The starting design was a nanobody of 119 residues, modelled against a helix-turn-helix DNA binding domain protein.

Target sequence: MSLMTTDQRVAANVRAELARRRINRQALARAMGIGPMAISRRMSGQVSFSIAELYRVAEILKVDISALIAIDQAVAS

Starting nanobody: QVQLQESGGGLVQAGGSLRLSCAASGSTSSVFLMGWYRQAPGKEREFVAAISIGDRTKYRDSVKGRFTISRDNAKNTVYLQMNSLKPEDTAVYYCAAVEYSGGRLYRYWGQGTQVTVSS

Predicted complex (target, then binder):
């Protein structure tokens, strides 16, 4: 039984990639051109990242989009 | 809003090759992953291969080294090159596309193309 929604899992993946790179969420927000409240709501899962925002995150962090929207979960169901 | 059309299925002898194609049309801007599943009679549909828009791939273990997934950005098309085919690869092959929109995953399926591998 999953305890997280898809957008909560996406937010968790973004947080994990930030932690690996020691980049704080405010640095990501600045690079994305969004405010501190906007990044906080997305990181908590209150507001979903758009696909365009996820491509932006992937570009900033130099990861494939499938690291943020887990390919295993997308293909397993 | 995403339509998928498979082609390239058929009958082939064991050890032979086939190339499947899947053309995507419609509202494809939020599609980040395309791939192939297959379903043999009496079995559940199973994952075969997938490719992300960043060209990352994943394969079912039993097809690694024999099957290759690729895509053509200009044509919104993915391909599955199937080499060294075995009778156990016999199935209906379905193209799938996955979009992420509004915090949710949406999956689209083609109608399927039959692959039959004779011994």
């Amino acid at each position: 039984m999953s305890l997280m929604t898809t957008d909560q899992r996406v937010a968790a993946n973004v947080r994990a990639e930030l932690a690996r790179r020691r980049i704080n969420r405010q640095a990501l927000a600045r690079a994305m051109g969004i405010g501190p409240m906007a990044i906080s709501r997305r990181m908590s899962g209150q507001v979903s990242f758009s696909i365009a925002e996820l491509y932006r995150v992937a570009e900033i962090l130099k990861v494939d989009i499938s690291a943020l929207i887990a390919i295993d979960q997308a293909v397993a169901s | 809003q995403v339509q998928l059309q498979e082609s390239g299925g058929g009958l082939v002898q064991a050890g032979g090759s086939l190339r499947l194609s899947c053309a995507a049309s419609g509202s494809t801007s939020s599609v980040f992953l395309m791939g192939w599943y297959r379903q043999a009679p009496g079995k559940e549909r199973e994952f075969v291969a997938a490719i992300s828009i960043g060209d990352r791939t994943k394969y079912r273990d039993s097809v690694k080294g024999r099957f290759t997934i690729s895509r053509d950005n200009a044509k919104n098309t993915v391909y599955l090159q199937m080499n060294s085919l075995k009778p156990e690869d016999t199935a209906v092959y379905y193209c799938a596309a996955v979009e992420y929109s509004g915090g949710r995953l949406y999956r689209y399926w083609g109608q399927g193309t039959q692959v039959t591998v004779s011994s």

All structures and binding effects described here came from prediction, and none was measured. Residues are numbered sequentially along each chain, not by an antibody scheme.

The nanobody sat on a mostly helical surface, using all three CDR loops and part of its framework. In CDR1, Phe32 lay against target Ile65 and Ile69. In CDR2, Ser52 hydrogen-bonded to target Asp64, and Lys58 formed a salt bridge with target Asp72. From CDR3, Tyr100 nestled among target Thr6, Val10, Ile51, Leu54 and Ile69, while framework residues Tyr37 and Phe47 held target Val75.

## Ser29Phe in CDR1

The first variant, Ser29Phe, was predicted to bind more tightly than the start. The serine had no steady partner, whereas the phenylalanine rested against target Ile51 and Tyr55, and its backbone hydrogen-bonded to that tyrosine. Covering this nonpolar stretch of helix with a ring probably accounted for the gain. This variant became the baseline.

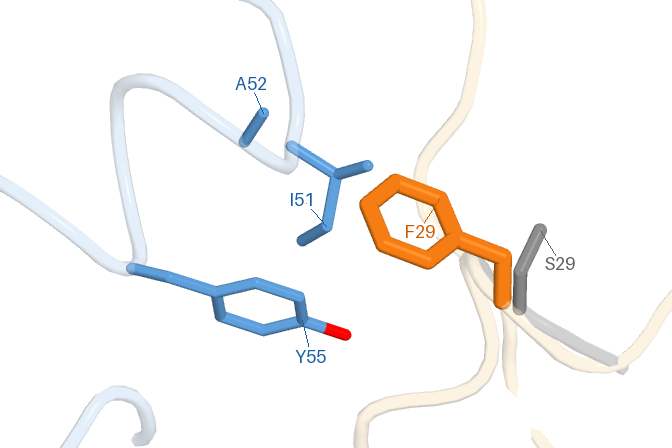
Ser29Phe is shown with the old side chain in gray, the new one in orange, and target Ile51, Ala52 and Tyr55 in blue. Dashes in these pictures mark polar contacts in a single prediction; the text counts only contacts that most of the models share.

## Ile53Leu in CDR2

With Ile53Leu, computed binding went down. Both side chains touched target Tyr55, but in the variant the binder's Phe29 lost its packing and its hydrogen bond to that residue. Moving a methyl branch may have been enough to disturb a neighbour sharing the same tyrosine.

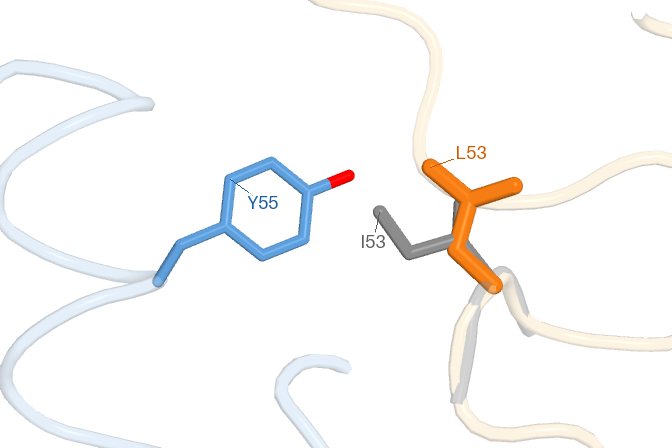
Ile53Leu appears beside target Tyr55.

## Phe32Met in CDR1

The model made Phe32Met less likely to bind. Methionine kept target Ile69 but traded Ile65 and Ala74 for Ile51, Tyr55 and Ile71. The nanobody shifted, and despite some new contacts, its Ser52 lost the hydrogen bond to target Asp64. A rigid ring seemed to seat the binder better than a flexible chain did.

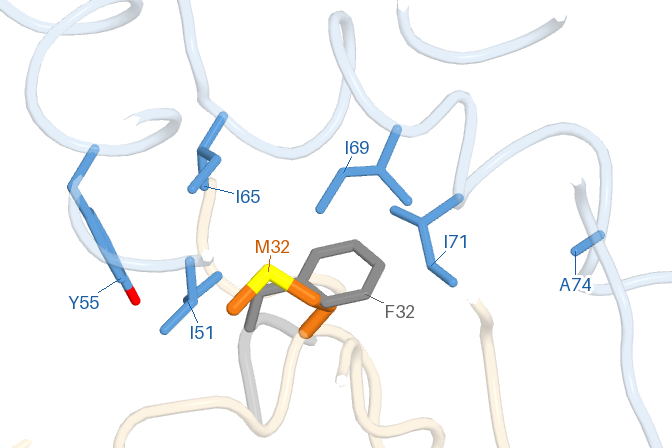
Phe32Met is drawn among target residues including Ile51, Tyr55, Ile65 and Ile69.

## Ser52Tyr in CDR2

Ser52Tyr was predicted to destabilize the complex severely. Serine had offered a compact hydroxyl to target Asp64, and with tyrosine the nanobody could no longer be placed reliably. Tyrosine also has a hydroxyl, but at the far end of a ring that probably did not fit.

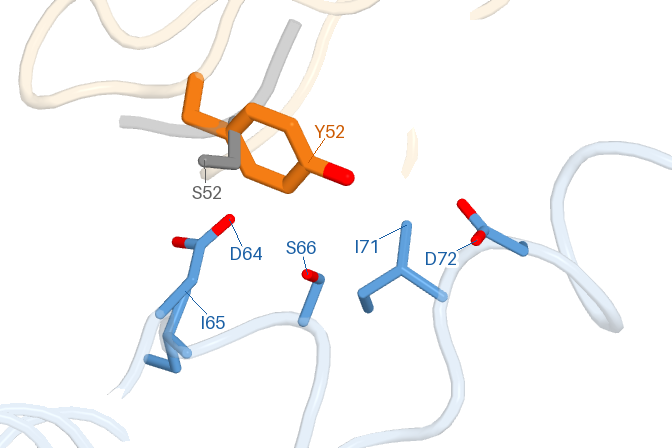
Ser52Tyr is shown near target Asp64, Ile65 and Ser66.

## Val31Tyr in CDR1

Computed binding fell with Val31Tyr. Either residue only grazed target Tyr55, yet in the variant the binder's Phe29 lost its hold on target Ile51 and Tyr55. The added bulk apparently unsettled the loop while contributing little itself.

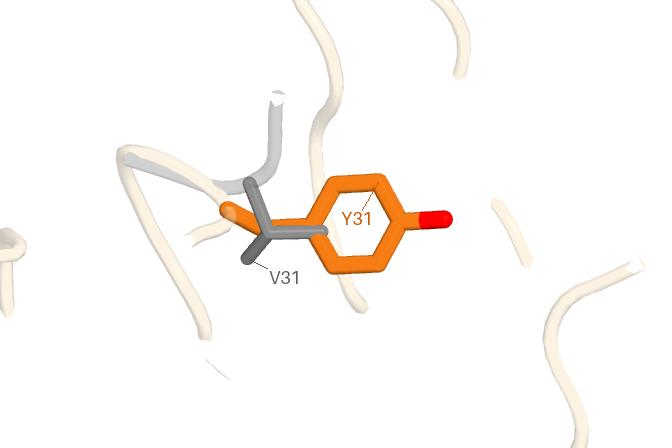
Val31Tyr is shown with no target residue close enough to draw.

## Ser30Tyr in CDR1

Next door, Ser30Tyr was far less likely to bind, by the model. The serine had merely brushed target Ile51 and Tyr55, and the variant had no trustworthy binding arrangement. The contacts did not explain so large a drop, though the loop may have needed a small residue here.

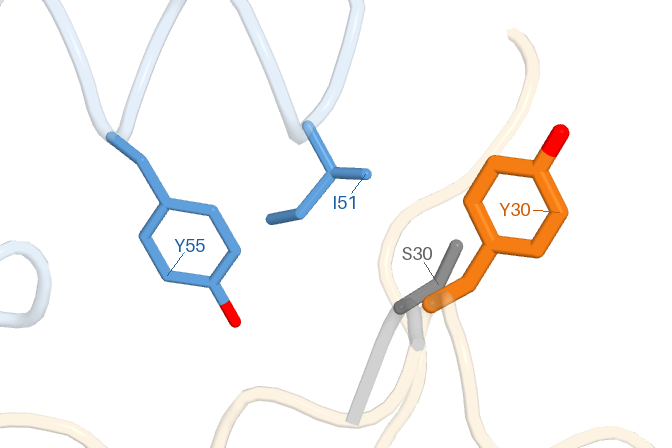
Ser30Tyr appears with target Ile51 and Tyr55.

## Ser52Ile in CDR2

Ser52Ile was predicted to bind more weakly. Isoleucine gave up the hydrogen bond to target Asp64 and scarcely reached Ile65. The binder's Arg56 gained a salt bridge to that aspartate, but Phe29 came away from target Ile51 and Tyr55. Together with the tyrosine variant, this suggested that a small polar side chain suited position 52.

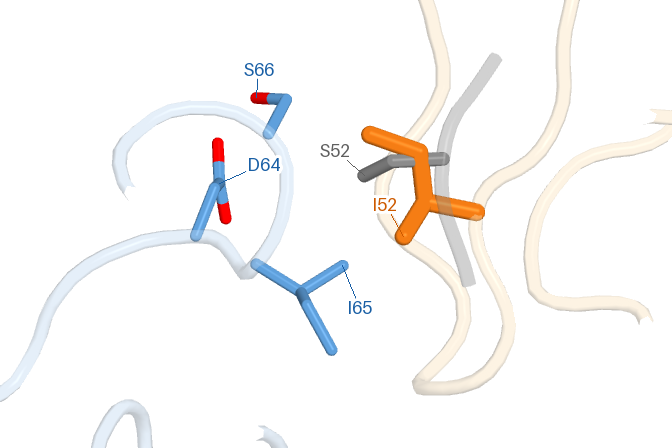
Ser52Ile is drawn beside target Asp64, Ile65 and Ser66.

## Arg56Val in CDR2

With Arg56Val, computed binding went up. The baseline arginine had leaned on target Asp64 without forming a salt bridge, and valine kept that packing. Elsewhere, some contacts with target Ala74 and Val75 disappeared, so the contacts offered no clear explanation. Perhaps a short side chain did the same job with less flexibility to lose. The baseline now carried Ser29Phe/Arg56Val.

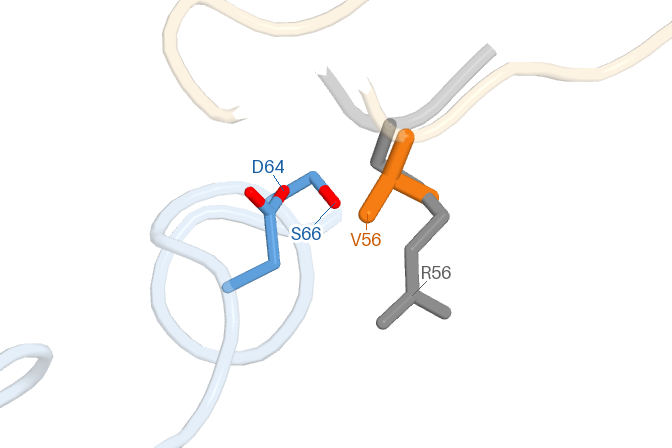
Arg56Val is shown near target Asp64 and Ser66.

## Gly103Ala in CDR3

Gly103Ala sent computed binding sharply down. Glycine had lightly touched target Thr6, Asp7 and Ser48, and one added methyl group left the model unable to dock the nanobody with confidence. Glycine permits close approaches and unusual backbone angles, and this loop may have depended on either.

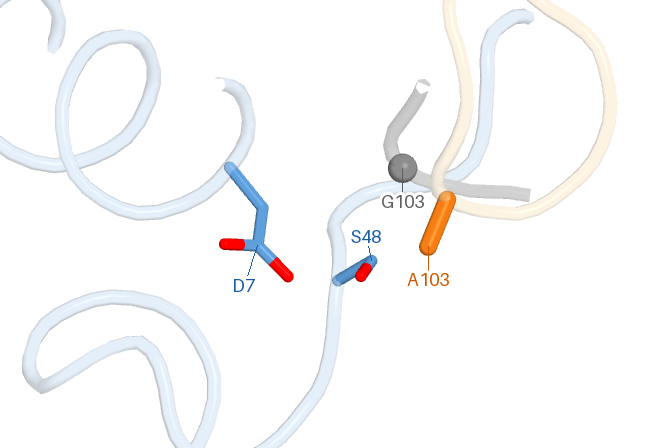
Gly103Ala is laid onto the baseline pose beside target Asp7 and Ser48.

## Arg107Phe in CDR3

The Arg107Phe variant was predicted to bind much more weakly. Arginine had lain along Ala76 and Ser77 at the end of the target chain. Phenylalanine settled on target Ala74 instead, and the nanobody changed position. This tail plausibly suited a flexible, polar partner better than a stiff ring.

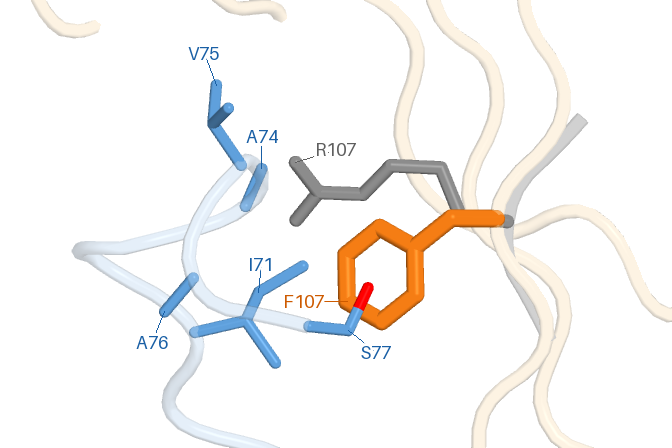
Arg107Phe appears with target Ile71 and Ala74 through Ser77.

## Gly102Leu in CDR3

Gly102Leu left computed binding about the same. Where glycine had hardly met target Ser48, leucine made a backbone hydrogen bond to it and packed against both Ser48 and Ser50. However, the binder's Tyr100 lost touch with target Val10, so gains and losses may have cancelled. The baseline kept its glycine.

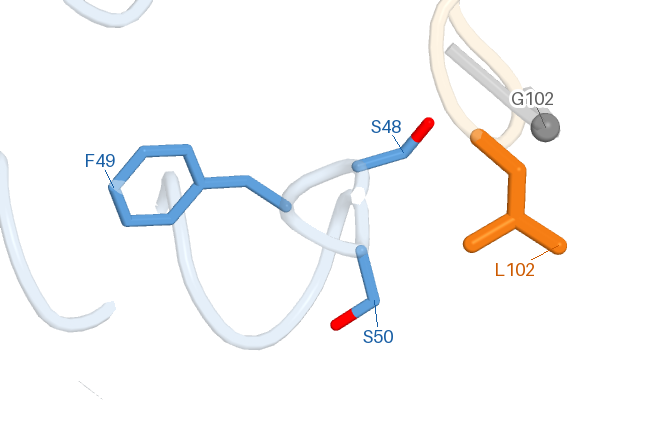
Gly102Leu is drawn alongside target Ser48, Phe49 and Ser50.

## Leu105Phe in CDR3

By the model, Leu105Phe was less likely to bind. The ring kept leucine's contact with target Thr6 and added Ile69, Gln73 and Ala74. Across the interface, though, the binder's Phe29 let go of target Ile51 and Tyr55. That distant loss probably outweighed the richer local packing.

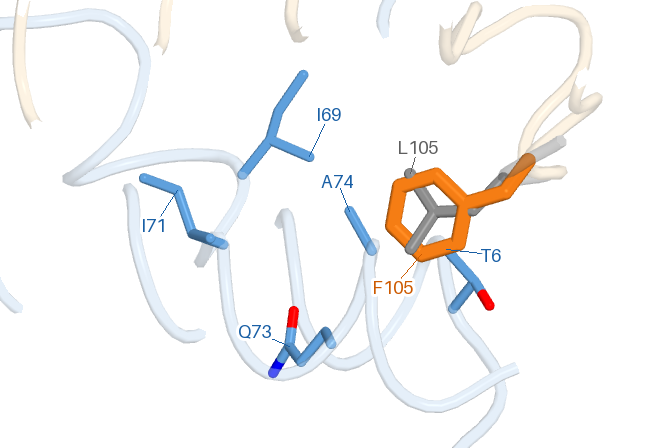
Leu105Phe is shown among target Thr6, Ile69, Ile71, Gln73 and Ala74.

## Phe32Trp in CDR1

Phe32Trp was predicted to stabilize the complex. Tryptophan retained target Ile65 and Ile69 and extended to Ser66, Ile71 and Ala74. The binder also gained hydrogen bonds to the target backbone, from Gly103 to Asp7 and from Arg107 to Ala74. The larger ring appeared to fill this hydrophobic patch more completely, and the baseline became Ser29Phe/Phe32Trp/Arg56Val.

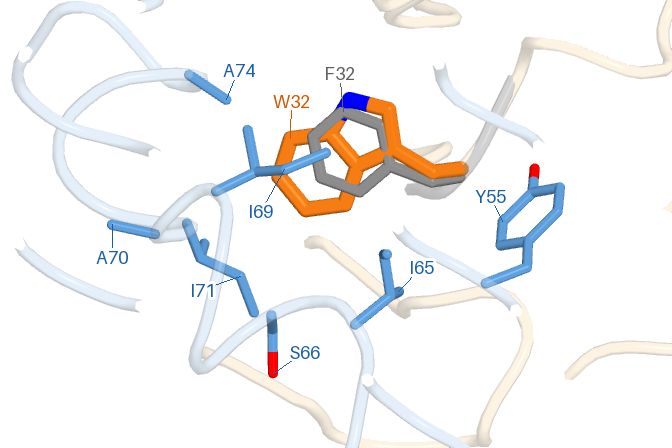
Phe32Trp is drawn among target residues including Ile65, Ser66, Ile69, Ile71 and Ala74.

## Leu33Trp in CDR1

Computed binding dropped steeply with Leu33Trp. Leucine had rested on target Ile71, while the tryptophan variant yielded no dependable model of the complex. There was probably too little room for another bulky ring beside the binder's Trp32.

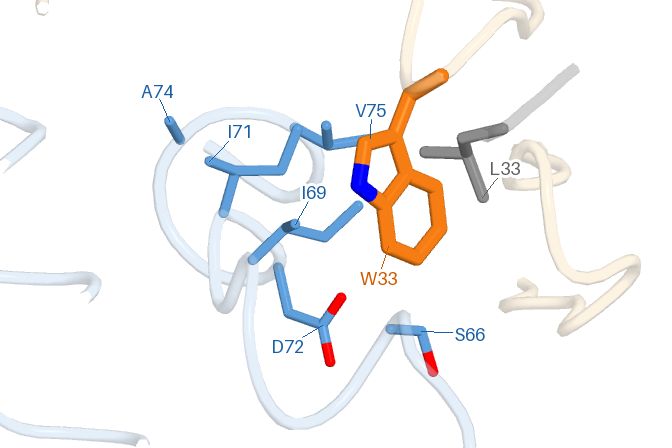
Leu33Trp appears near target Ile69, Ile71, Asp72 and Val75.

## Arg107Trp in CDR3

Arg107Trp was predicted to bind more weakly. Arginine's hydrogen bond to the backbone of target Ala74 gave way to simple packing on that residue, and the binder's Tyr37 stopped packing against target Val75. As with phenylalanine, an aromatic ring seemed a poor substitute for arginine along the target's tail.

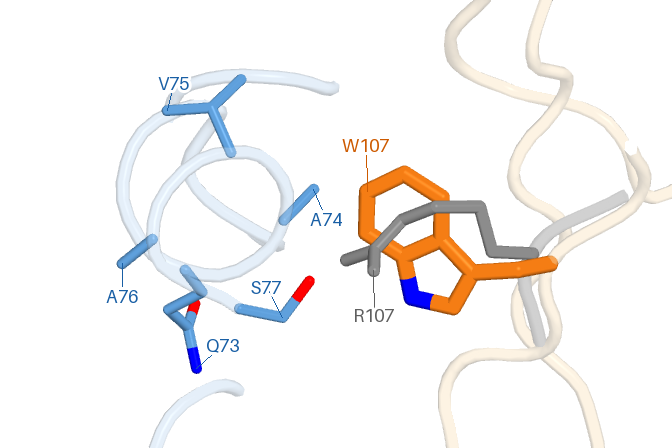
Arg107Trp is shown beside target Gln73 through Ser77.

## Trp32Ile in CDR1

Trp32Ile was predicted to destabilize the complex greatly. Of tryptophan's partners, isoleucine reached only target Ile69, and the binder's Gly103 lost its hydrogen bond to target Asp7. Read with the methionine variant, this implied that hydrophobicity alone was insufficient and that the patch needed a broad aromatic face.

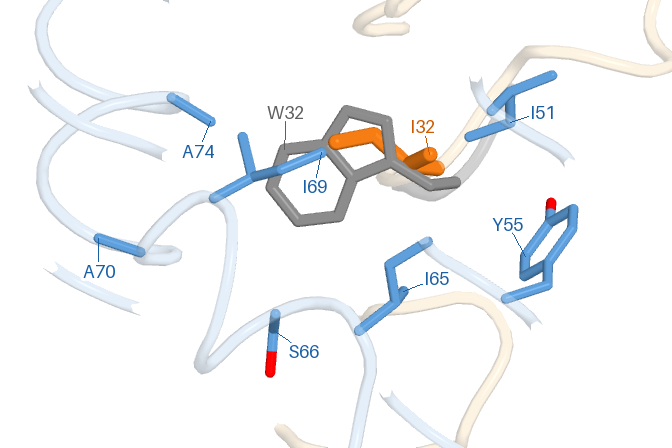
Trp32Ile is drawn among target residues including Ile65, Ser66, Ile69 and Ala74.

## The design and its target

The best design overall was Ser29Phe/Phe32Trp/Arg56Val. It was predicted to bind far more tightly than the start, with a confidently modelled interface.

Final nanobody: QVQLQESGGGLVQAGGSLRLSCAASGSTFSVWLMGWYRQAPGKEREFVAAISIGDVTKYRDSVKGRFTISRDNAKNTVYLQMNSLKPEDTAVYYCAAVEYSGGRLYRYWGQGTQVTVSS

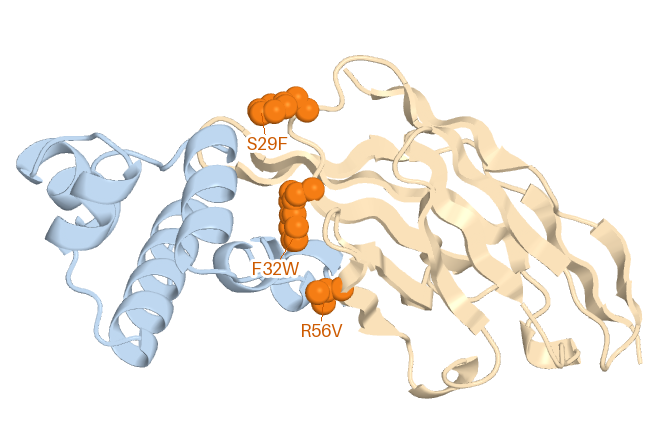
The whole final complex is shown with the target in pale blue, the binder in pale orange, and the Ser29Phe/Phe32Trp/Arg56Val side chains as orange spheres.

So what did this target want from a binder? The predictions favored aromatic side chains on its hydrophobic helical surfaces: Phe29 on target Ile51, Ala52 and Tyr55, and Trp32 across target Ile65, Ile69 and Ile71. The binder's Tyr100, Tyr37, Phe47 and Lys58 also carried the interface, although no variant tested them.

Around those anchors, the predictions favored a small hydrogen-bonding serine at binder position 52, compact branched side chains at 53 and 56, glycine at 103, and arginine at 107 to reach the target's backbone. They disfavored nonaromatic replacements at 32 and added rings at 30, 31, 33, 52, 105 and 107. Several variants with weaker predicted binding had loosened Phe29 through a mutation elsewhere, so the model favored new contacts that left the existing anchors in place.